Scientist: The target is a bacterial DUF1599 domain-containing protein.

Target sequence: MDKIHEHYKMCKNLNDLYKSKNHDYGDSFGETFKKLGVISAVTRITDKVNRLQSLATKEQLVNDESIKDTLMDLANYSIMTLIELEGEKEHED

Starting minibinder sequence: SLPIPQRIRAIADDLAEKFVSGADRLDIFRVFENTGLTSPELDQLLRMAGDAAMEVKARRARAAGLQ

Modelled complex:
Amino acid sequence: MDKIHEHYKMCKNLNDLYKSKNHDYGDSFGETFKKLGVISAVTRITDKVNRLQSLATKEQLVNDESIKDTLMDLANYSIMTLIELEGEKEHED
Amino acid sequence: SLPIPQRIRAIADDLAEKFVSGADRLDIFRVFENTGLTSPELDQLLRMAGDAAMEVKARRARAAGLQ
């Protein structure tokens, strides 16, 4: 397994997911970030971390698809936060 | 206890006042952590809090004669 290539492929999957959600729902993340700042982004990230903790500690049934979906959301929220932070820097400069 | 939509509105109004008045950011974050809301409900809360914060800012600007 070439992990550099697999990392790239996963980044492409994240972008595809982002494009799909942005097409269907618009940029709610960016709009709330402009009004409330980074705390809005951290709140969404924390929600996904809490869900991962819950899924990982449930010994009754571990659903790999739920963990993967949650990780993809978390990764995209992190990237989207970086995008918004770069946008703030451009306007402040 | 209040139905979910009414709880979300009440929390959003509380958060808006806190944001505009410069409350400690840790206190603001703790409000979000203690909601017990689903992810879609949390998204609704964030949208409503943002809108309410803008309304509070506009109201205070009018009261101060800045508009």
């Amino acid at each position: 397994m070439d992990k550099i290539h697999e990392h790239y492929k996963m980044c492409k999957n994240l972008n595809d997911l982002y494009k799909s959600k942005n097409h269907d729902y618009g940029d709610s993340f960016g709009e709330t970030f402009k009004k409330l700042g980074v705390i809005s982004a951290v709140t969404r990230i924390t929600d996904k971390v809490n869900r991962l903790q819950s899924l990982a500690t449930k010994e009754q049934l571990v659903n790999d698809e739920s963990i993967k979906d949650t990780l993809m959301d978390l990764a995209n929220y992190s990237i989207m936060t970086l995008i918004e932070l770069e946008g703030e820097k451009e306007h402040e400069d | 206890s209040l139905p979910i939509p009414q709880r979300i509105r009440a929390i959003a109004d509380d958060l808006a006042e806190k944001f505009v008045s410069g409350a400690d950011r840790l206190d603001i974050f703790r409000v979000f952590e203690n909601t017990g809301l689903t992810s879609p409900e949390l998204d609704q809360l964030l949208r409503m809090a943002g809108d309410a914060a803008m309304e509070v800012k506009a109201r205070r600007a009018r009261a101060a004669g800045l508009q």

All structures and binding outcomes here are computed estimates, not measurements.

The first design is R47E+M54E, in binder helix 3. Arg47 grazes target Ser28 and Thr32, while Met54 rests against target Lys35. Does this raise, lower or preserve predicted binding?

Colleague: It raises it, making this the current lead. Glu47 hydrogen-bonds to target Ser28 and packs against Thr32, Glu54 stays against target Lys35, and binder Leu46 gains contact with target Thr43. Acidic side chains may suit this lysine-bearing region, but neither substitution can be credited alone.

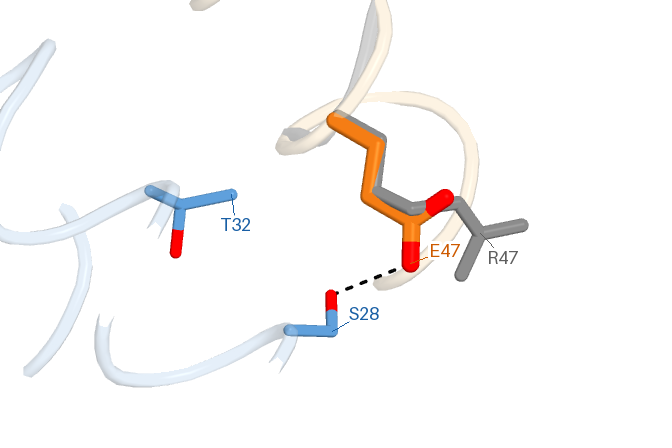
R47E beside target Ser28 and Thr32, with the old side chain gray, the new one orange and target residues blue. Dashes in these pictures mark polar contacts in a single prediction; the text counts only contacts that most of the models share.

Scientist: In binder helix 2, Glu33 only brushes target Thr46. How would you categorise E33M?

Colleague: Strongly affinity-enhancing in the predictions, so it joins the current lead. Met33 lies against target Thr43, Thr46 and Asp47. Its flexible, nonpolar chain probably covers this surface better, while removing a negative charge near the aspartate.

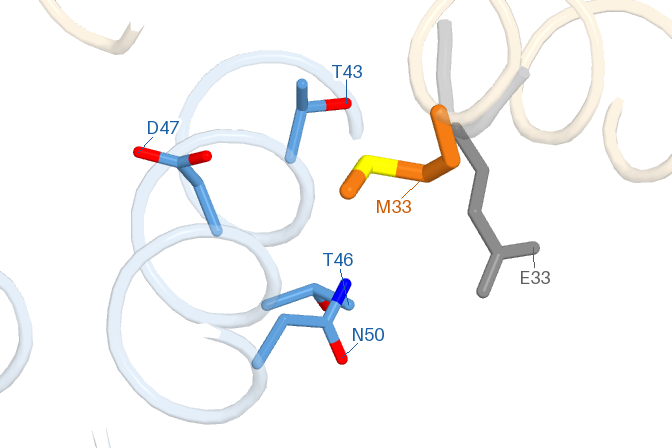
E33M with target Thr43, Thr46, Asp47 and Asn50.

Scientist: Binder Phe29 contacts target Ile39, Val42 and Thr46, and binder Leu46 contacts target Ser40, Thr43 and Arg44. What's the predicted effect of F29I+L46P?

Colleague: Strongly negative. The binder can't be placed with confidence, so its contacts are unknown. Proline likely disrupts helix 3, though losing the aromatic ring may also matter.

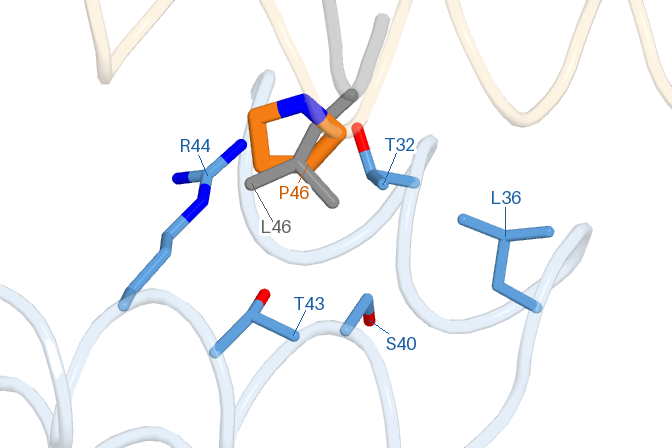
L46P with target Thr32, Leu36, Ser40, Thr43 and Arg44.

Scientist: Binder Ala49 and Ala53 scarcely reach target Leu36. Does A49M+A53V raise, lower or preserve modelled binding?

Colleague: It roughly preserves it, and the current lead stays. Both larger side chains meet Leu36, and binder Arg25 and Phe32 pick up target Ile39. The added contacts bring no clear advantage.

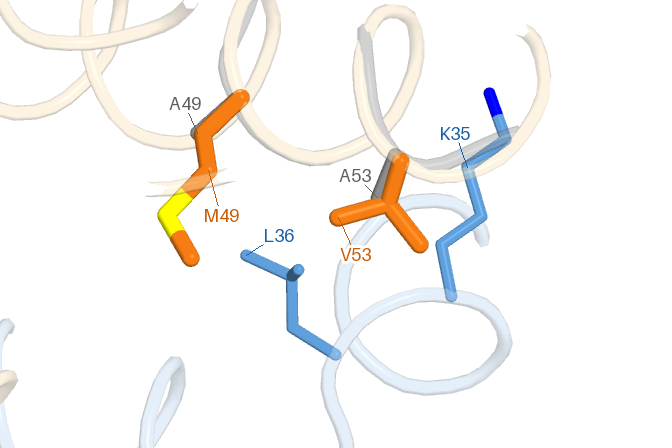
A49M+A53V near target Lys35 and Leu36.

Scientist: Binder Glu47 hydrogen-bonds to target Ser28. Which category fits the reversal, E47R?

Colleague: Affinity-neutral, by prediction, so Glu47 stays. Arg47 loses that bond and only skims target Thr32, suggesting the bond is dispensable in this background.

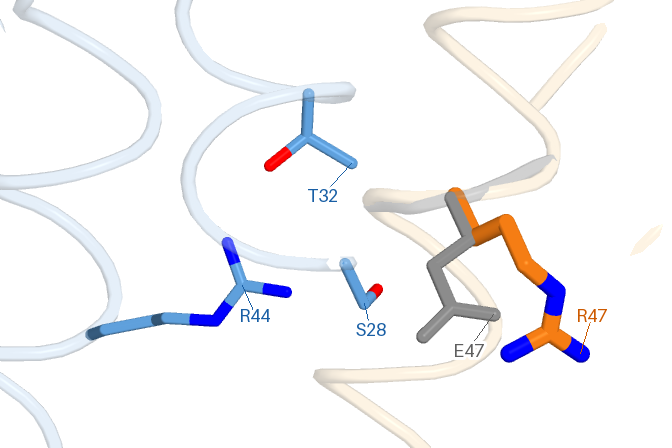
E47R with target Ser28, Thr32 and Arg44.

Scientist: F19D+E47D changes that same glutamate along with Phe19, which sits in binder helix 1 against target Leu36. What's the expected effect on binding?

Colleague: Negative, by a wide margin. Asp19 hardly reaches target Lys35 and Leu36. Asp47 hydrogen-bonds to target Thr32 and forms a salt bridge with Arg44, and binder Arg25 meets target Ile39. These gains may fail to offset the loss of nonpolar cover over Leu36.

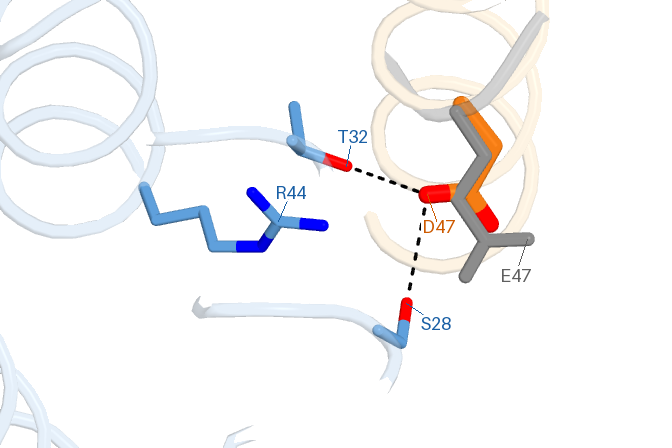
E47D with target Ser28, Thr32 and Arg44.

Scientist: Binder Leu46 lies against target Ser40, Thr43 and Arg44, while binder Ala53 brushes target Leu36. Does L46H+A53I raise, lower or preserve predicted binding?

Colleague: It lowers it sharply. His46 contacts target Thr32, Ser40 and Arg44 and hydrogen-bonds to Thr43. Ile53 reaches target Leu36, but binder Leu42 loses target Thr43. A polar ring may fit poorly where leucine sat, although Ile53 could contribute.

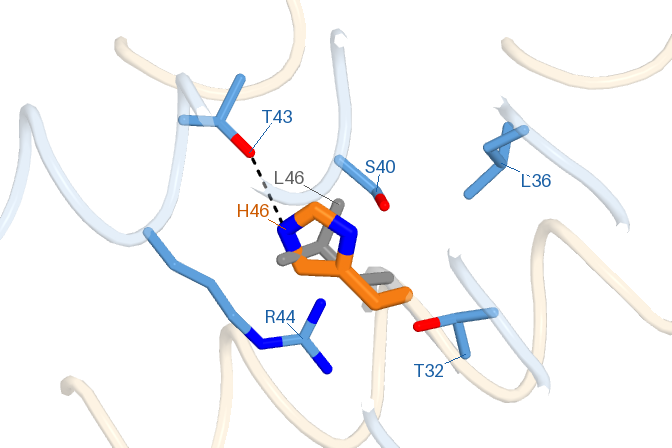
L46H among target Thr32, Leu36, Ser40, Thr43 and Arg44.

Scientist: Binder Phe19 covers target Leu36, and binder Asp51 forms a salt bridge with target Lys35. How would you categorise F19V+D51Q?

Colleague: Affinity-reducing, as modelled. Val19 still touches Leu36, but Gln51 loses the salt bridge and only grazes Lys35. The smaller side chain, the missing charge or both could be responsible.

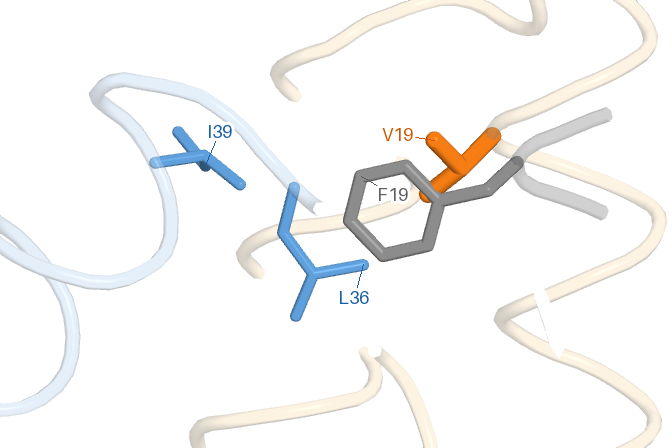
F19V beside target Leu36 and Ile39.

Scientist: Phe32, in binder helix 2, rests on target Thr43, and binder Ala49 just reaches target Leu36. What's the predicted effect of F32L+A49M?

Colleague: Positive. Both substitutions enter the current lead. Leu32 contacts target Ile39 as well as Thr43, and Met49 settles against target Leu36. Leucine may fit better than the rigid ring. A49M made little difference alongside A53V, which hints at F32L without isolating it.

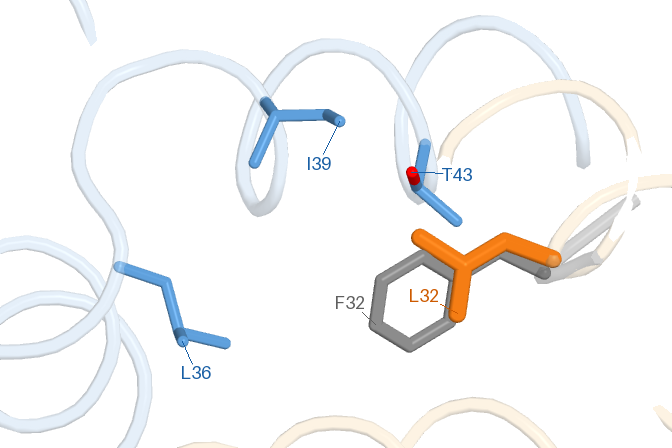
F32L with target Leu36, Ile39 and Thr43.

Scientist: Binder Glu54 lies against target Lys35. Does E54K raise, lower or preserve computed binding?

Colleague: It roughly preserves it, so Glu54 stays. Lys54 makes only glancing contact with Lys35. Charge here apparently matters little, and since E47R is also neutral, the contacts leave the first design's gain unexplained.

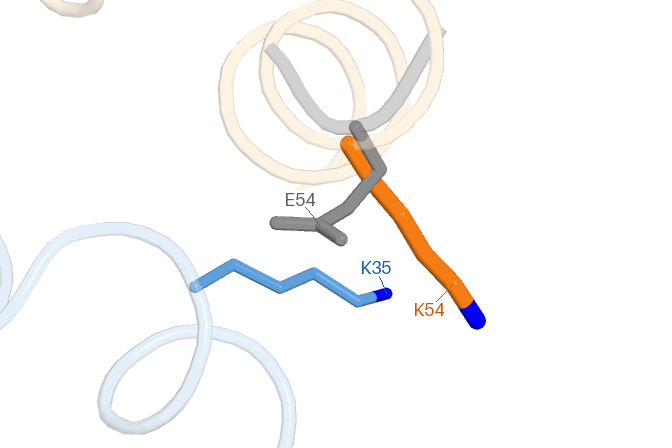
E54K beside target Lys35.

Scientist: Ser39, in binder helix 3, hydrogen-bonds to target Asp47, while binder Phe19 sits on target Leu36. What's the predicted effect of F19A+S39Q?

Colleague: Strongly negative. Ala19 has no lasting target contact, and Gln39 hydrogen-bonds to target Lys48 instead. Alanine is probably too short to cover Leu36, and glutamine may be too long to reproduce serine's bond.

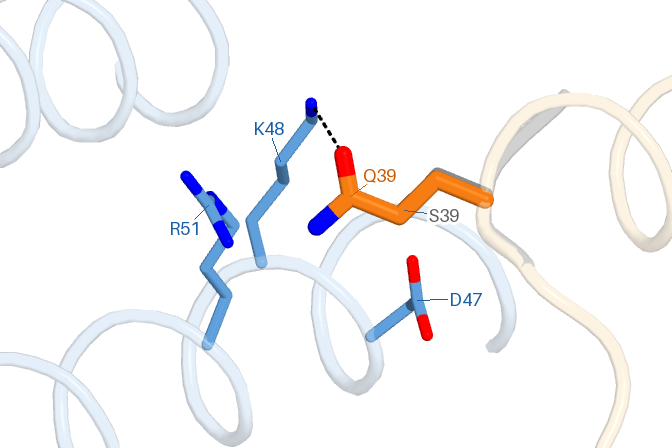
S39Q with target Asp47, Lys48 and Arg51.

Scientist: Binder Leu46 meets target Ser40, Thr43 and Arg44, and binder Glu54 meets target Lys35. Which category fits L46N+E54H?

Colleague: Strongly affinity-reducing in the predictions. Asn46 keeps only target Ser40, hydrogen-bonding to its backbone, and His54 skims target Lys35. Binder Glu47 gains a salt bridge to target Arg44, but binder Leu32 loses target Thr43. Since position 54 tolerates lysine, lost packing around position 46 seems the likelier cause.

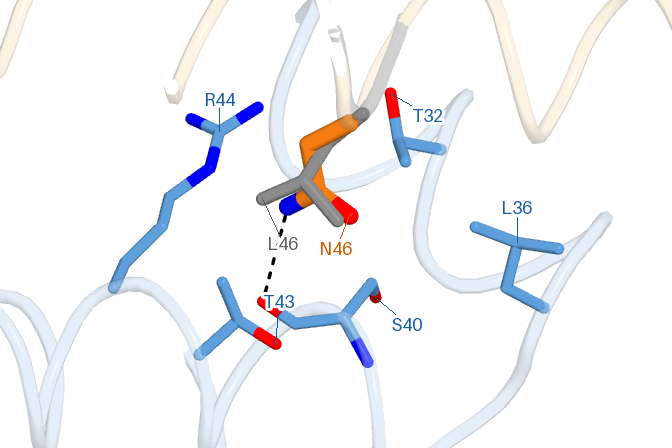
L46N with target Thr32, Leu36, Ser40, Thr43 and Arg44.

Scientist: L46D+M49Y replaces that same leucine and binder Met49, which rests on target Leu36. Does it raise, lower or preserve predicted binding?

Colleague: It lowers it greatly. Asp46 touches and hydrogen-bonds to target Ser40 and forms a salt bridge with Arg44, but loses Thr43. Tyr49 stays on target Leu36. The new polar bonds may not repay the cost of stripping water from aspartate, though tyrosine's share is unknown.

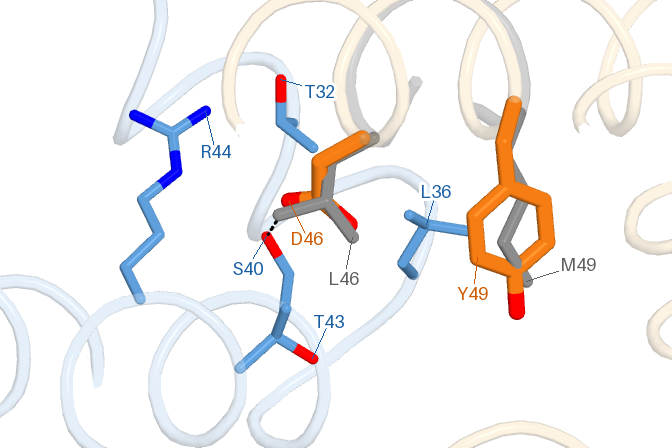
L46D+M49Y with target Thr32, Leu36, Ser40, Thr43 and Arg44.

Scientist: Ile4, in binder helix 1, has no consistent contact with the target. How would you categorise I4V?

Colleague: Affinity-neutral, as computed, and it isn't carried forward. Val4 is also off the interface, where a small trim probably matters little.

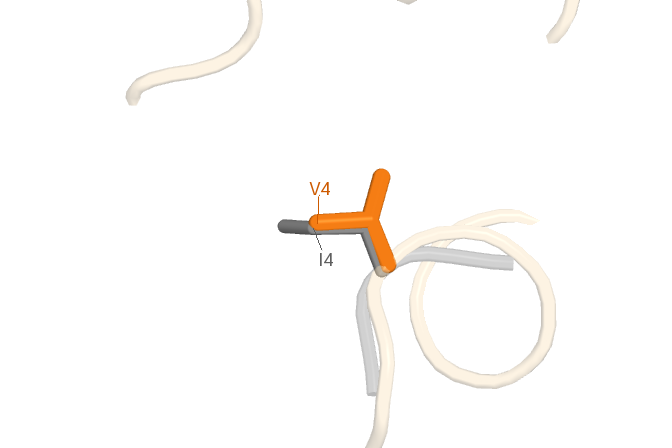
I4V, with no target residue close enough to draw.

Scientist: In binder helix 2, Arg25 contacts target Ile39, and Phe29 spans target Ile39, Val42 and Thr46. What's the expected effect of R25Y+F29P on binding?

Colleague: Heavily negative. Tyr25 makes no stable target contact, and Pro29 merely brushes target Ile39 and Thr43. The pair gives up nonpolar packing, and proline may also distort the helix.

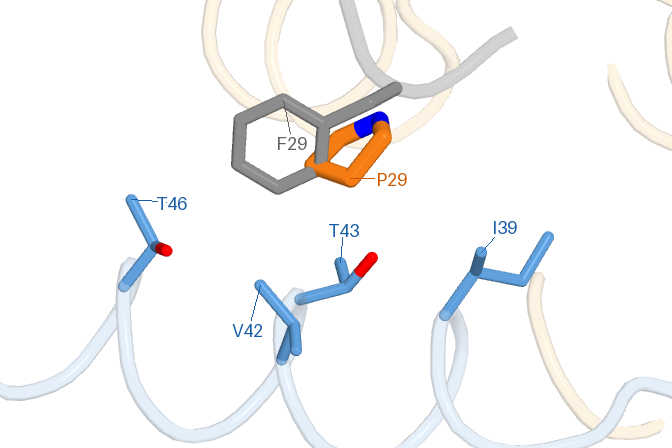
F29P with target Ile39, Val42, Thr43 and Thr46.

Scientist: Binder Phe19 touches target Leu36, and binder Ser39 bonds to target Asp47. Does F19M+S39Y raise, lower or preserve modelled binding?

Colleague: It lowers it sharply. Met19 still contacts Leu36. Tyr39 leaves Asp47 to lie against target Lys48 and Tyr77, hydrogen-bonding to the latter. Losing serine's bond may be costly, or methionine may be a poor replacement for the ring.

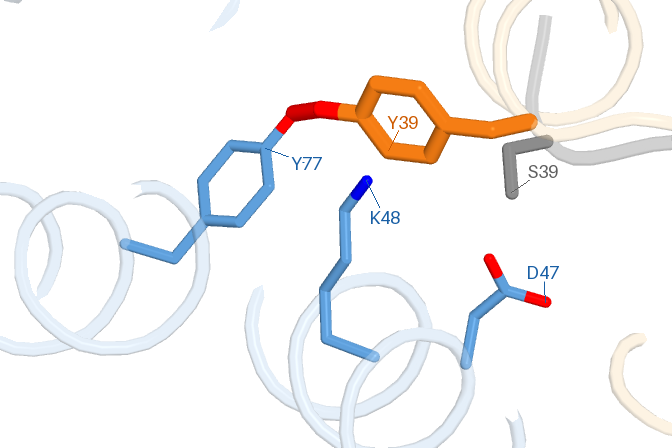
S39Y with target Asp47, Lys48 and Tyr77.

Scientist: Binder Phe29 covers target Ile39, Val42 and Thr46, while Thr38 sits in a binder loop without lasting target contact. Which category fits F29L+T38D?

Colleague: Affinity-neutral by prediction, so the current lead stands. Leu29 packs against target Val42 and Thr43, and Asp38 stays off the interface. This suggests that position 29 needn't be aromatic.

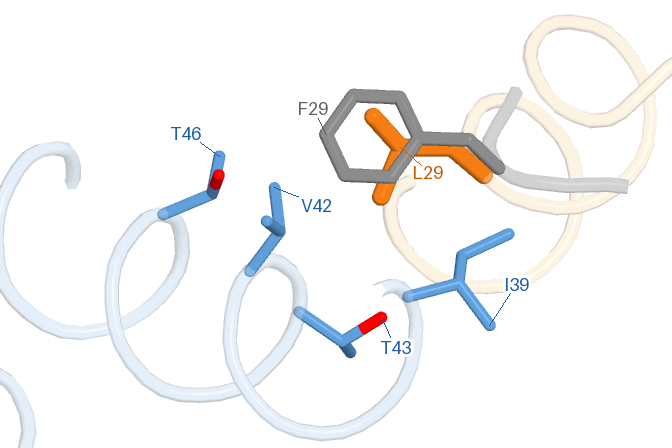
F29L with target Ile39, Val42, Thr43 and Thr46.

Scientist: Which design is best overall?

Colleague: The one carrying F32L+E33M+R47E+A49M+M54E. It has a confidently modelled interface and ranks far above the start in predicted binding.

Its sequence: SLPIPQRIRAIADDLAEKFVSGADRLDIFRVLMNTGLTSPELDQLLEMMGDAAEEVKARRARAAGLQ

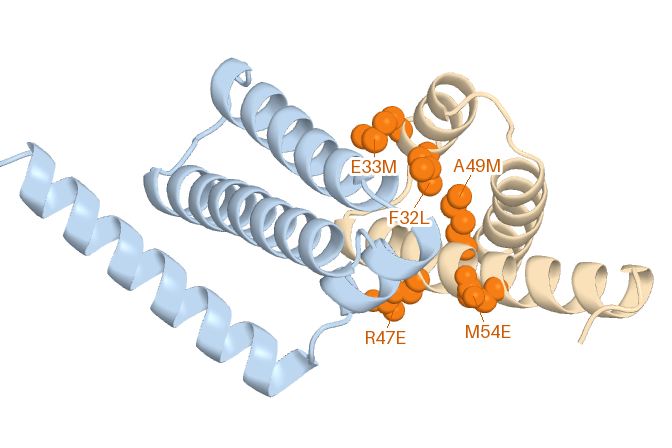
The whole final complex, with the target pale blue, the binder pale orange and side chains that differ from the start as orange spheres.

Scientist: So what does this target want from a binder?

Colleague: The predictions favor nonpolar cover over its helical surface from Leu36 to Asp47. The clearest case is methionine at binder position 33, against target Thr43, Thr46 and Asp47. They also favor binder Leu46 against target Ser40, Thr43 and Arg44, binder Phe19 over target Leu36, and phenylalanine or leucine at binder position 29, near target Val42. Binder Leu32, Leu42 and Met49 extend that packing.

Among polar contacts, the favored designs keep binder Ser39 with target Asp47 and binder Asp51 with target Lys35. Binder Asp43 pairs with target Arg44, though no substitution tests it. Binder positions 47 and 54 each tolerate a charge reversal.

The predictions argue against proline in the contacting helices, polar residues at binder position 46, longer side chains at 39 and replacing Phe19, although all of that evidence comes from paired substitutions. Overall, they favor keeping close nonpolar packing over trading it for extra hydrogen bonds or salt bridges.